The target is D,D-heptose 1,7-bisphosphate phosphatase from Lentisphaerota.

Target sequence: MRNSGKQPAAFLDRDGTIIKAVPYIKDPSLVEVPAAVLSGLQQLRAAGFLLILISNQSGIARGYFTEQEMLAVHRRMCELLAEGGITLDGYYYCPHAVTPGSCNCRKPLTGMLEKACRDFAIDRQHSAMFGDSDCDMQLAANFNIPGLLLFDERNAANPQLATQVCRDFQEAAEWLLQYAGRWP

Starting binder: GIETVFFRVFDDLWLLRIQEGNRVLAIQAARRPEGDGYLYRIRTKLVDLDDPQIPLFEEVRDVWLPRPQ

Co-folded model of the target and the binder:
């Protein structure tokens, strides 16, 4: 019995994953999308993956930027992705404070992934979470999907939390393609 | 308690990570060829996981050493 109508998903952190990490970025002119990110997203799209952004944005609750400023950064990112032929299928963000119990959506809680699975017909067994932080890897574990950690010399994440540690987004994308049996 | 990880993340990158509660001390050593030796970049970072984008402390030090025998 095939799982008709379901697509695997690449669940994507934003900062340090899709765009170059800038602490509490609010200036759209600072948005940079690395070439390895565009290449990896193109491979995943060609293989039929949903591309879904999952982002903690506690900077809103902290007062570091407004929701409008966050959305301006998001629009700029989408413009750069579109220049590489990429359109995201979904965007989920958590604007809440880090206070325990204040929401069900802040990573590593699973609320945003649960909502994505309600909104899209997602083949979870062939889906993965991409990120550069402990919370992304813990989210993957909590949701029982692979966690793909983007790691470089500036990163402080715990590599033991990851399913796979990758030097860049393209390596992570290639791992997921092989994992899902969609490697060309 | 205190969690300690020493890990060779890549052939050219090592990590010592010590975590107590929400505080993480991470020391990384990255190595690249330079001339007839190697440049080692040592990064020390102290992070509070409640606000990890702004480290409590960060220091970078470069050390050049000739190739080992």
């Amino acid at each position: 019995m095939r799982n008709s109508g379901k697509q695997p998903a690449a669940f994507l952190d934003r900062d340090g994953t899709i765009i170059k990490a800038v602490p509490y970025i609010k200036d759209p002119s600072l948005v940079e999308v690395p070439a390895a990110v565009l290449s990896g997203l193109q491979q995943l799209r060609a293989a039929g993956f949903l591309l879904i952004l999952i982002s903690n944005q506690s900077g809103i609750a902290r007062g570091y930027f407004t929701e409008q400023e966050m959305l301006a950064v998001h629009r700029r990112m989408c413009e750069l992705l579109a220049e590489g032929g990429i359109t995201l299928d979904g965007y989920y963000y958590c604007p809440h404070a880090v206070t325990p119990g204040s929401c069900n959506c802040r990573k590593p809680l699973t609320g945003m992934l649960e909502k994505a699975c309600r909104d899209f017909a997602i083949d979870r067994q062939h889906s993965a979470m991409f990120g550069d932080s402990d919370c992304d890897m813990q989210l993957a574990a909590n949701f029982n999907i692979p966690g793909l950690l983007l790691f470089d010399e500036r990163n402080a994440a715990n590599p033991q939390l990851a399913t796979q540690v990758c030097r860049d987004f393209q390596e992570a994308a290639e791992w997921l393609l092989q994992y899902a049996g969609r490697w060309p | 308690g205190i969690e300690t990880v020493f890990f060779r993340v890549f052939d050219d990158l090592w990590l010592l990570r010590i975590q107590e509660g929400n505080r993480v001390l991470a020391i990384q050593a990255a190595r690249r060829p330079e001339g007839d030796g190697y440049l080692y970049r040592i990064r020390t970072k102290l992070v509070d996981l409640d606000d990890p984008q702004i480290p409590l402390f960060e220091e970078v030090r470069d050390v050049w050493l000739p190739r080992p025998q």

All structures and effects on binding described here are computed by a model rather than measured.

## Design 1: L13M and Q53E

L13M and Q53E leave predicted affinity essentially unchanged. On the binder's second strand, Met13 keeps leucine's contacts with target Phe151 and Glu153 and adds Asp152. In a binder loop, Glu53 preserves glutamine's contacts with target Pro23 and Tyr24 but brings a negative charge near target Asp15. The starting binder remains the parent, the design on which further changes are made.

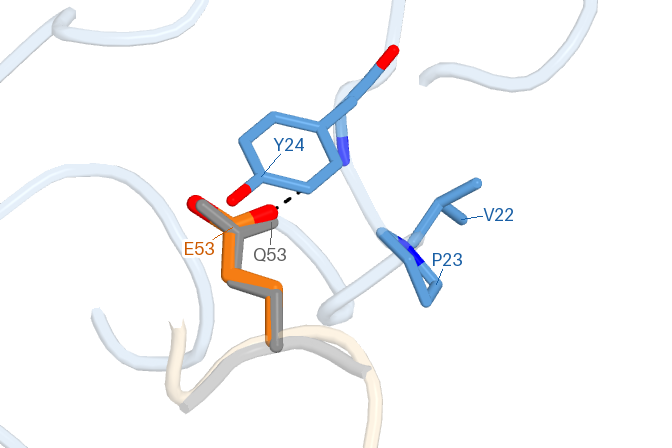
Q53E beside target Val22, Pro23 and Tyr24, with the old side chain gray, the new one orange and target residues blue. In every panel, a dashed line is a polar contact in that particular model; the text counts only contacts that most of the models share.

## Design 2: K45R and L49R

With K45R and L49R, the modelled interface is about as good as the parent's. Arg45, on the fourth strand, retains lysine's hydrogen bond to the backbone of target Arg154. Loop residue 49 goes from grazing target Asp134 to forming a salt bridge with it. Binder Arg17 already pairs with that aspartate, so a second partner may add little. Neither change is kept.

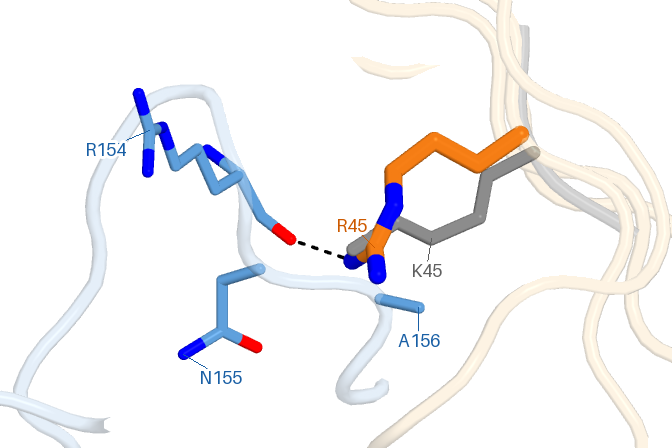
K45R near target Arg154, Asn155 and Ala156.

## Design 3: F7Y and D50H

F7Y with D50H is predicted to be neutral, and the parent stays. Tyr7, on the first strand, rests against target Pro159 as phenylalanine does and also reaches Gln160. Loop residue 50 bonds to target Arg62 through its own backbone, which histidine can do as well as aspartate.

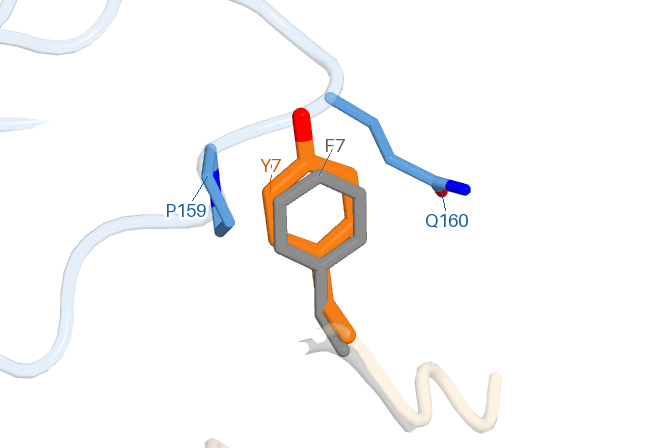
F7Y with target Pro159 and Gln160.

## Design 4: F7E and L15Q

Predicted binding holds level with F7E and L15Q, which are not retained. Glu7 still meets target Pro159, suggesting that no ring is needed there. On the second strand, Gln15 keeps leucine's contact with target Phe151 but trades Pro159 for a hydrogen bond to the Ala157 backbone. Binder Gln28 also loses its hold on target Phe151 and the Glu153 backbone.

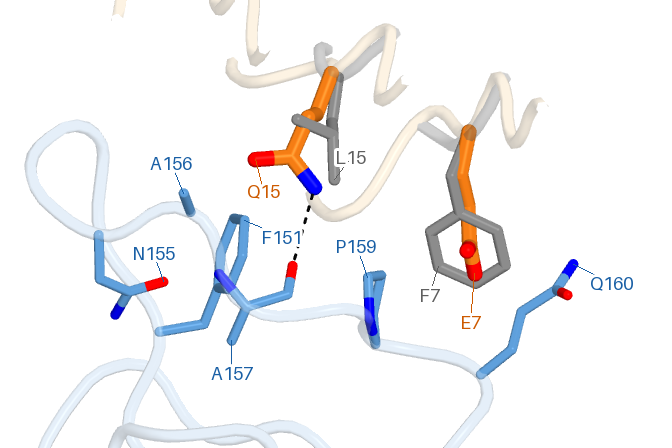
L15Q and F7E among target Phe151, Ala157, Pro159 and Gln160.

## Design 5: F10L and Q28M

Together, F10L and Q28M are predicted to diminish binding, and both are dropped. Phe10, on the first strand, spans target Phe151, Val165, Cys166 and Arg167, whereas the smaller leucine reaches only Arg167. On the third strand, Met28 cannot make glutamine's hydrogen bonds to the backbone of target Glu153 and Asn155. Either loss could be responsible.

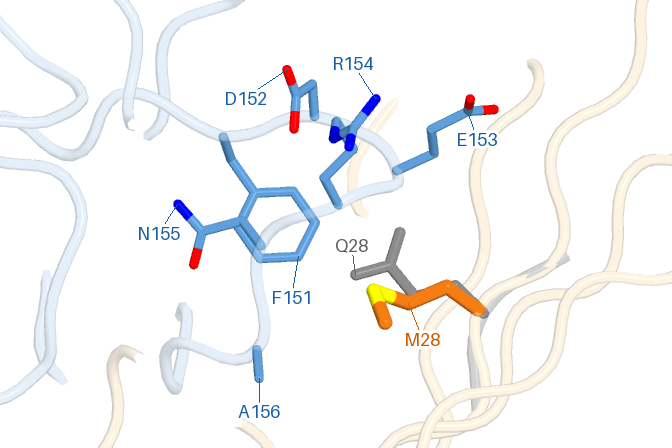
Q28M beside the target stretch from Phe151 to Ala156.

## Design 6: F7Q and P52E

F7Q and P52E bring a predicted gain, making this design the new parent. Gln7 maintains the contact with target Pro159. In the binder loop, Pro52 has no steady target partner, and Glu52 only brushes Ser133. These contacts do not explain the gain, and neither change can be credited alone.

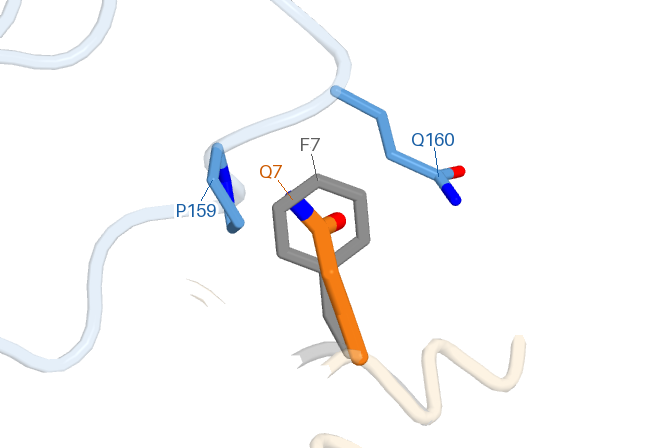
F7Q next to target Pro159 and Gln160.

## Design 7: R43N and K45L

R43N and K45L, both on the fourth strand, make no clear difference to predicted affinity and are set aside. Asn43 keeps arginine's hydrogen bond to the target Glu153 backbone but no longer lies against Arg154. Leu45 exchanges a hydrogen bond for packing against target Arg154 and Asn155, while binder Val47 gains contact with target Ala156. The new packing may offset the losses.

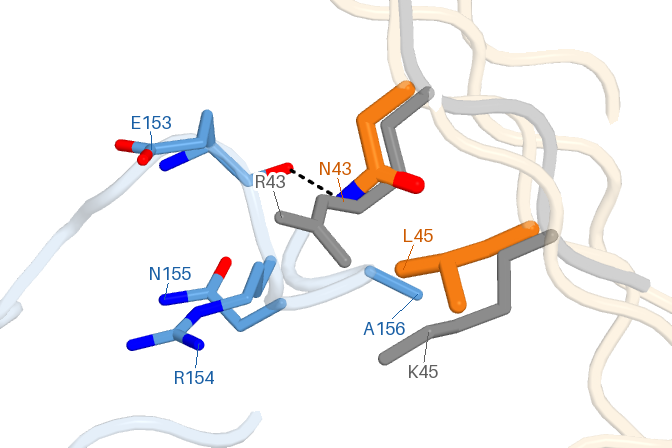
K45L and R43N along target Glu153, Arg154, Asn155 and Ala156.

## Design 8: L13V and K45E

By the model, a binder with L13V and K45E is about as likely to bind as the parent, which stays. Leu13 contacts target Phe151, Asp152 and Glu153, while the shorter valine only skims Phe151. Glu45 loses the hydrogen bond to the target Arg154 backbone, and binder Arg43 loses its bond to Glu153. These contacts appear dispensable here.

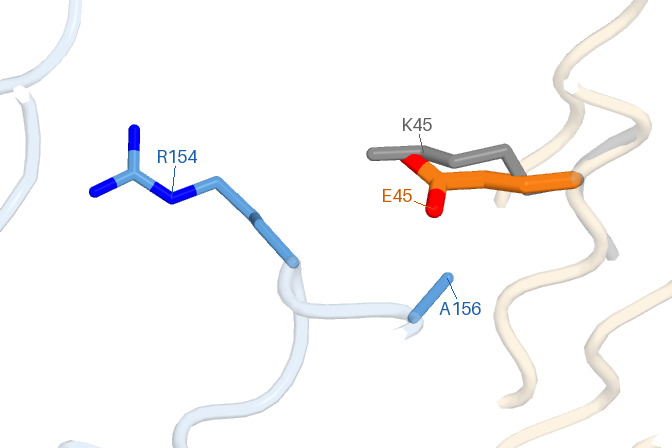
K45E near target Arg154 and Ala156.

## Design 9: D12L and K45E

Combining D12L with K45E causes a large predicted loss, and the pair is discarded. The model cannot place this binder reliably, so its contacts are unknown. In the parent, loop residue Asp12 forms a salt bridge with target Arg167, which leucine cannot do. Since K45E is tolerated in design 8, D12L is the likelier cause, though it is never tested alone.

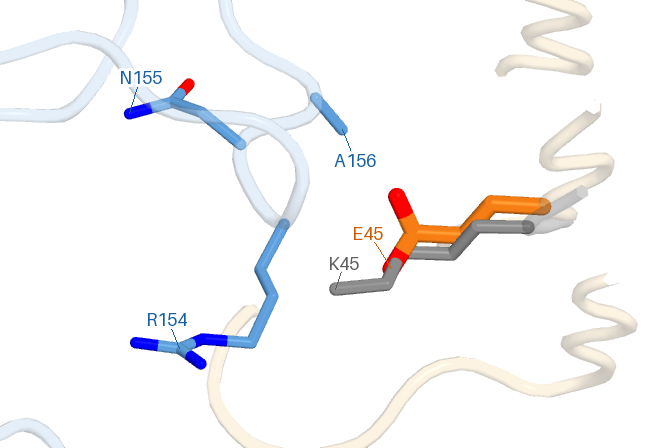
K45E near target Arg154, Asn155 and Ala156, with the variant laid onto the parent's pose.

## Design 10: F10E and Q28N

The modelled interface deteriorates with F10E and Q28N, so neither is carried forward. Glu10 touches only target Arg167, leaving the nonpolar patch beside it. Asn28 still bonds to the backbone of target Glu153 and Asn155 but loses Asp152 and Phe151. Binder Asp12 and Arg43 also lose their salt bridge and hydrogen bond, respectively. As in design 5, the missing ring is a plausible contributor.

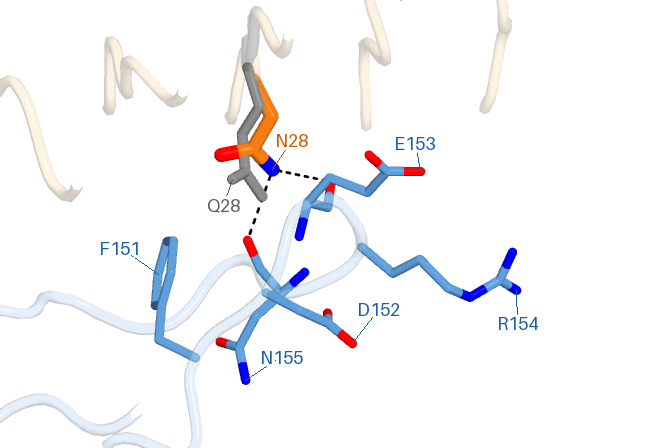
Q28N with the target stretch from Phe151 to Asn155.

## Design 11: F10Y and L15M

F10Y and L15M yield neither a predicted gain nor a loss. Tyr10 keeps a ring against target Phe151, Val165 and Arg167 and adds hydrogen bonds to the backbone of Phe151, Cys166 and Arg167. These may only repay the cost of removing water from its hydroxyl. Met15 retains leucine's contacts and adds target Ala156. The parent is unchanged.

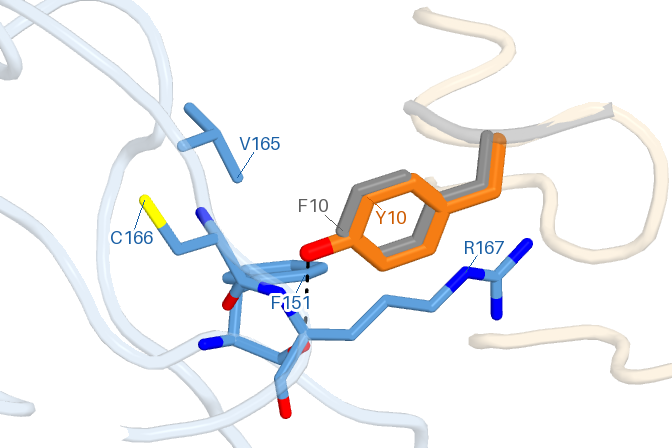
F10Y among target Phe151, Val165, Cys166 and Arg167.

## Design 12: Q28R and D51I

Predicted affinity stays near the parent's with Q28R and D51I, and they are not adopted. Arg28 shifts glutamine's backbone bonding from target Asp152 to Arg154, keeping Glu153 and Asn155, while binder Arg43 loses its bond to Glu153. In the loop, Ile51 gives up aspartate's hydrogen bond to target Tyr24 and its contact with Arg62. A new salt bridge between binder Glu52 and target Arg106 may compensate.

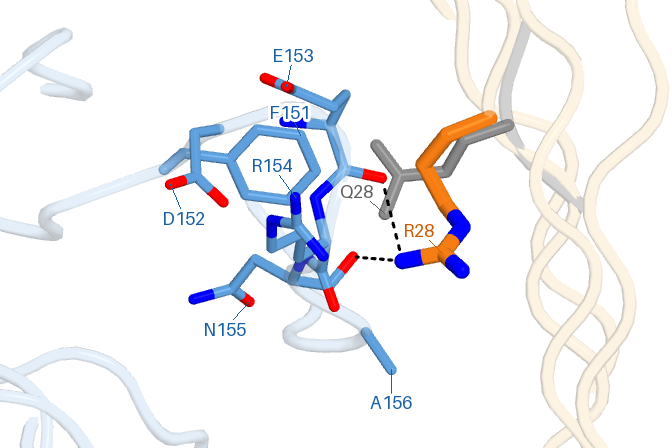
Q28R alongside the target stretch from Phe151 to Ala156.

## Design 13: F10L and L13A

With F10L and L13A, predicted affinity is much lower, and the parent stands. Leu10 keeps target Phe151 and Arg167 but misses Val165 and Cys166. Ala13 retains only Phe151, losing Asp152 and Glu153. Shrinking both neighbours probably leaves the area around target Phe151 poorly filled, even though binder Val9 gains contact with target Pro159.

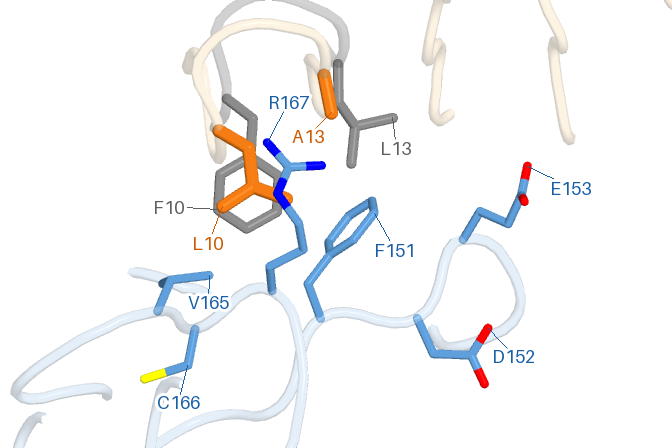
F10L and L13A facing target Phe151 to Glu153 and Val165 to Arg167.

## Design 14: F10Y and D50E

F10Y paired with D50E has no appreciable effect on predicted binding, and neither is kept. Tyr10 repeats the packing and hydrogen bonds of design 11, supporting tyrosine as an equivalent of phenylalanine here. Glu50 preserves the bond from its own backbone to target Arg62.

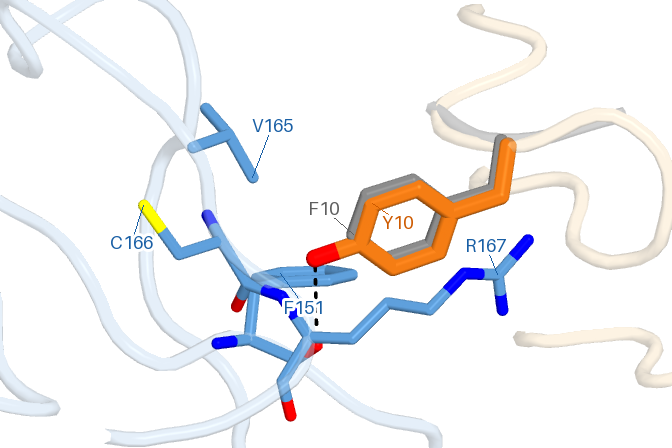
F10Y against target Phe151, Val165, Cys166 and Arg167.

## Design 15: Q28T and K45Q

Q28T and K45Q are predicted to boost binding, and both are kept. Thr28 contacts only target Glu153, bonding to its backbone and giving up Phe151, Asp152 and Asn155. Gln45 keeps the hydrogen bond to the target Arg154 backbone without placing a positive charge beside that arginine. Reduced repulsion is not a sufficient explanation, since leucine and glutamate at 45 bring no predicted gain in their pairings. Threonine's preference for strands might help, but neither the contacts nor the comparisons settle the cause.

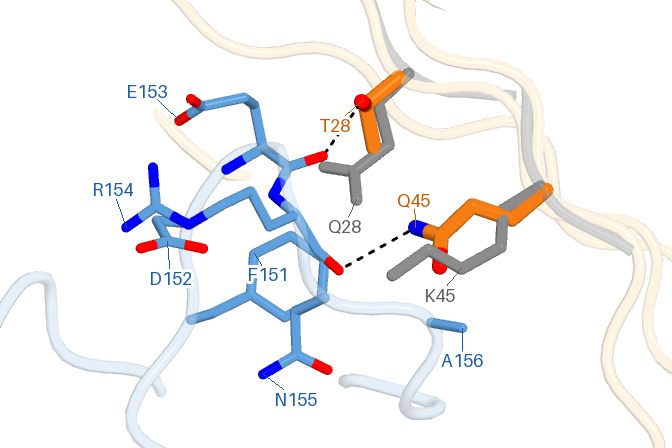
Q28T and K45Q along the target stretch from Phe151 to Ala156.

## What this target wants

Design 15 is the best overall. It carries F7Q, Q28T, K45Q and P52E, and its confidently modelled interface has a much higher predicted affinity than the starting binder's.

Final binder: GIETVFQRVFDDLWLLRIQEGNRVLAITAARRPEGDGYLYRIRTQLVDLDDEQIPLFEEVRDVWLPRPQ

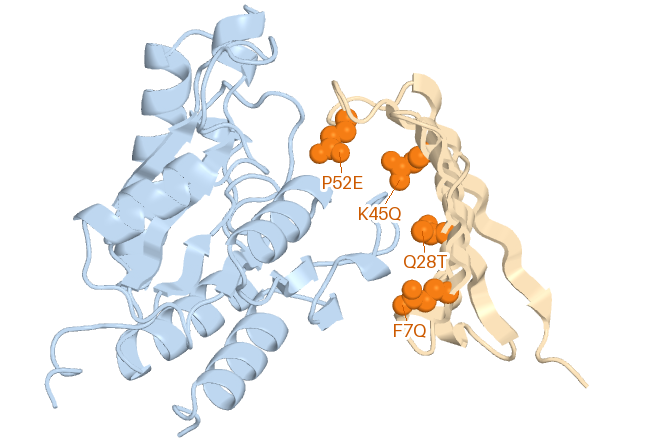
The final complex, with the target pale blue, the binder pale orange and side chains that differ from the start as orange spheres.

The predictions favor phenylalanine or tyrosine at binder position 10, covering target Phe151, Val165 and Arg167, and aspartate at 12 to pair with Arg167. Nearby, position 13 accepts leucine, methionine or valine, and 15 accepts leucine, methionine or glutamine.

Along target Glu153 and Arg154, they favor the neutral hydrogen-bonding pair Thr28 and Gln45, with binder Arg43 forming a salt bridge to Glu153. Gln7 and Glu52 are likewise favored as a pair. Binder Arg17 bridges to target Asp134 in both the starting and final designs, but its importance is untested. Loop positions 49, 50, 51 and 53 tolerate the changes tried.

The predictions argue against removing the ring at 10, especially while shrinking 13, and probably against replacing Asp12 with a nonpolar residue. Extra contacts alone do not reliably raise predicted affinity.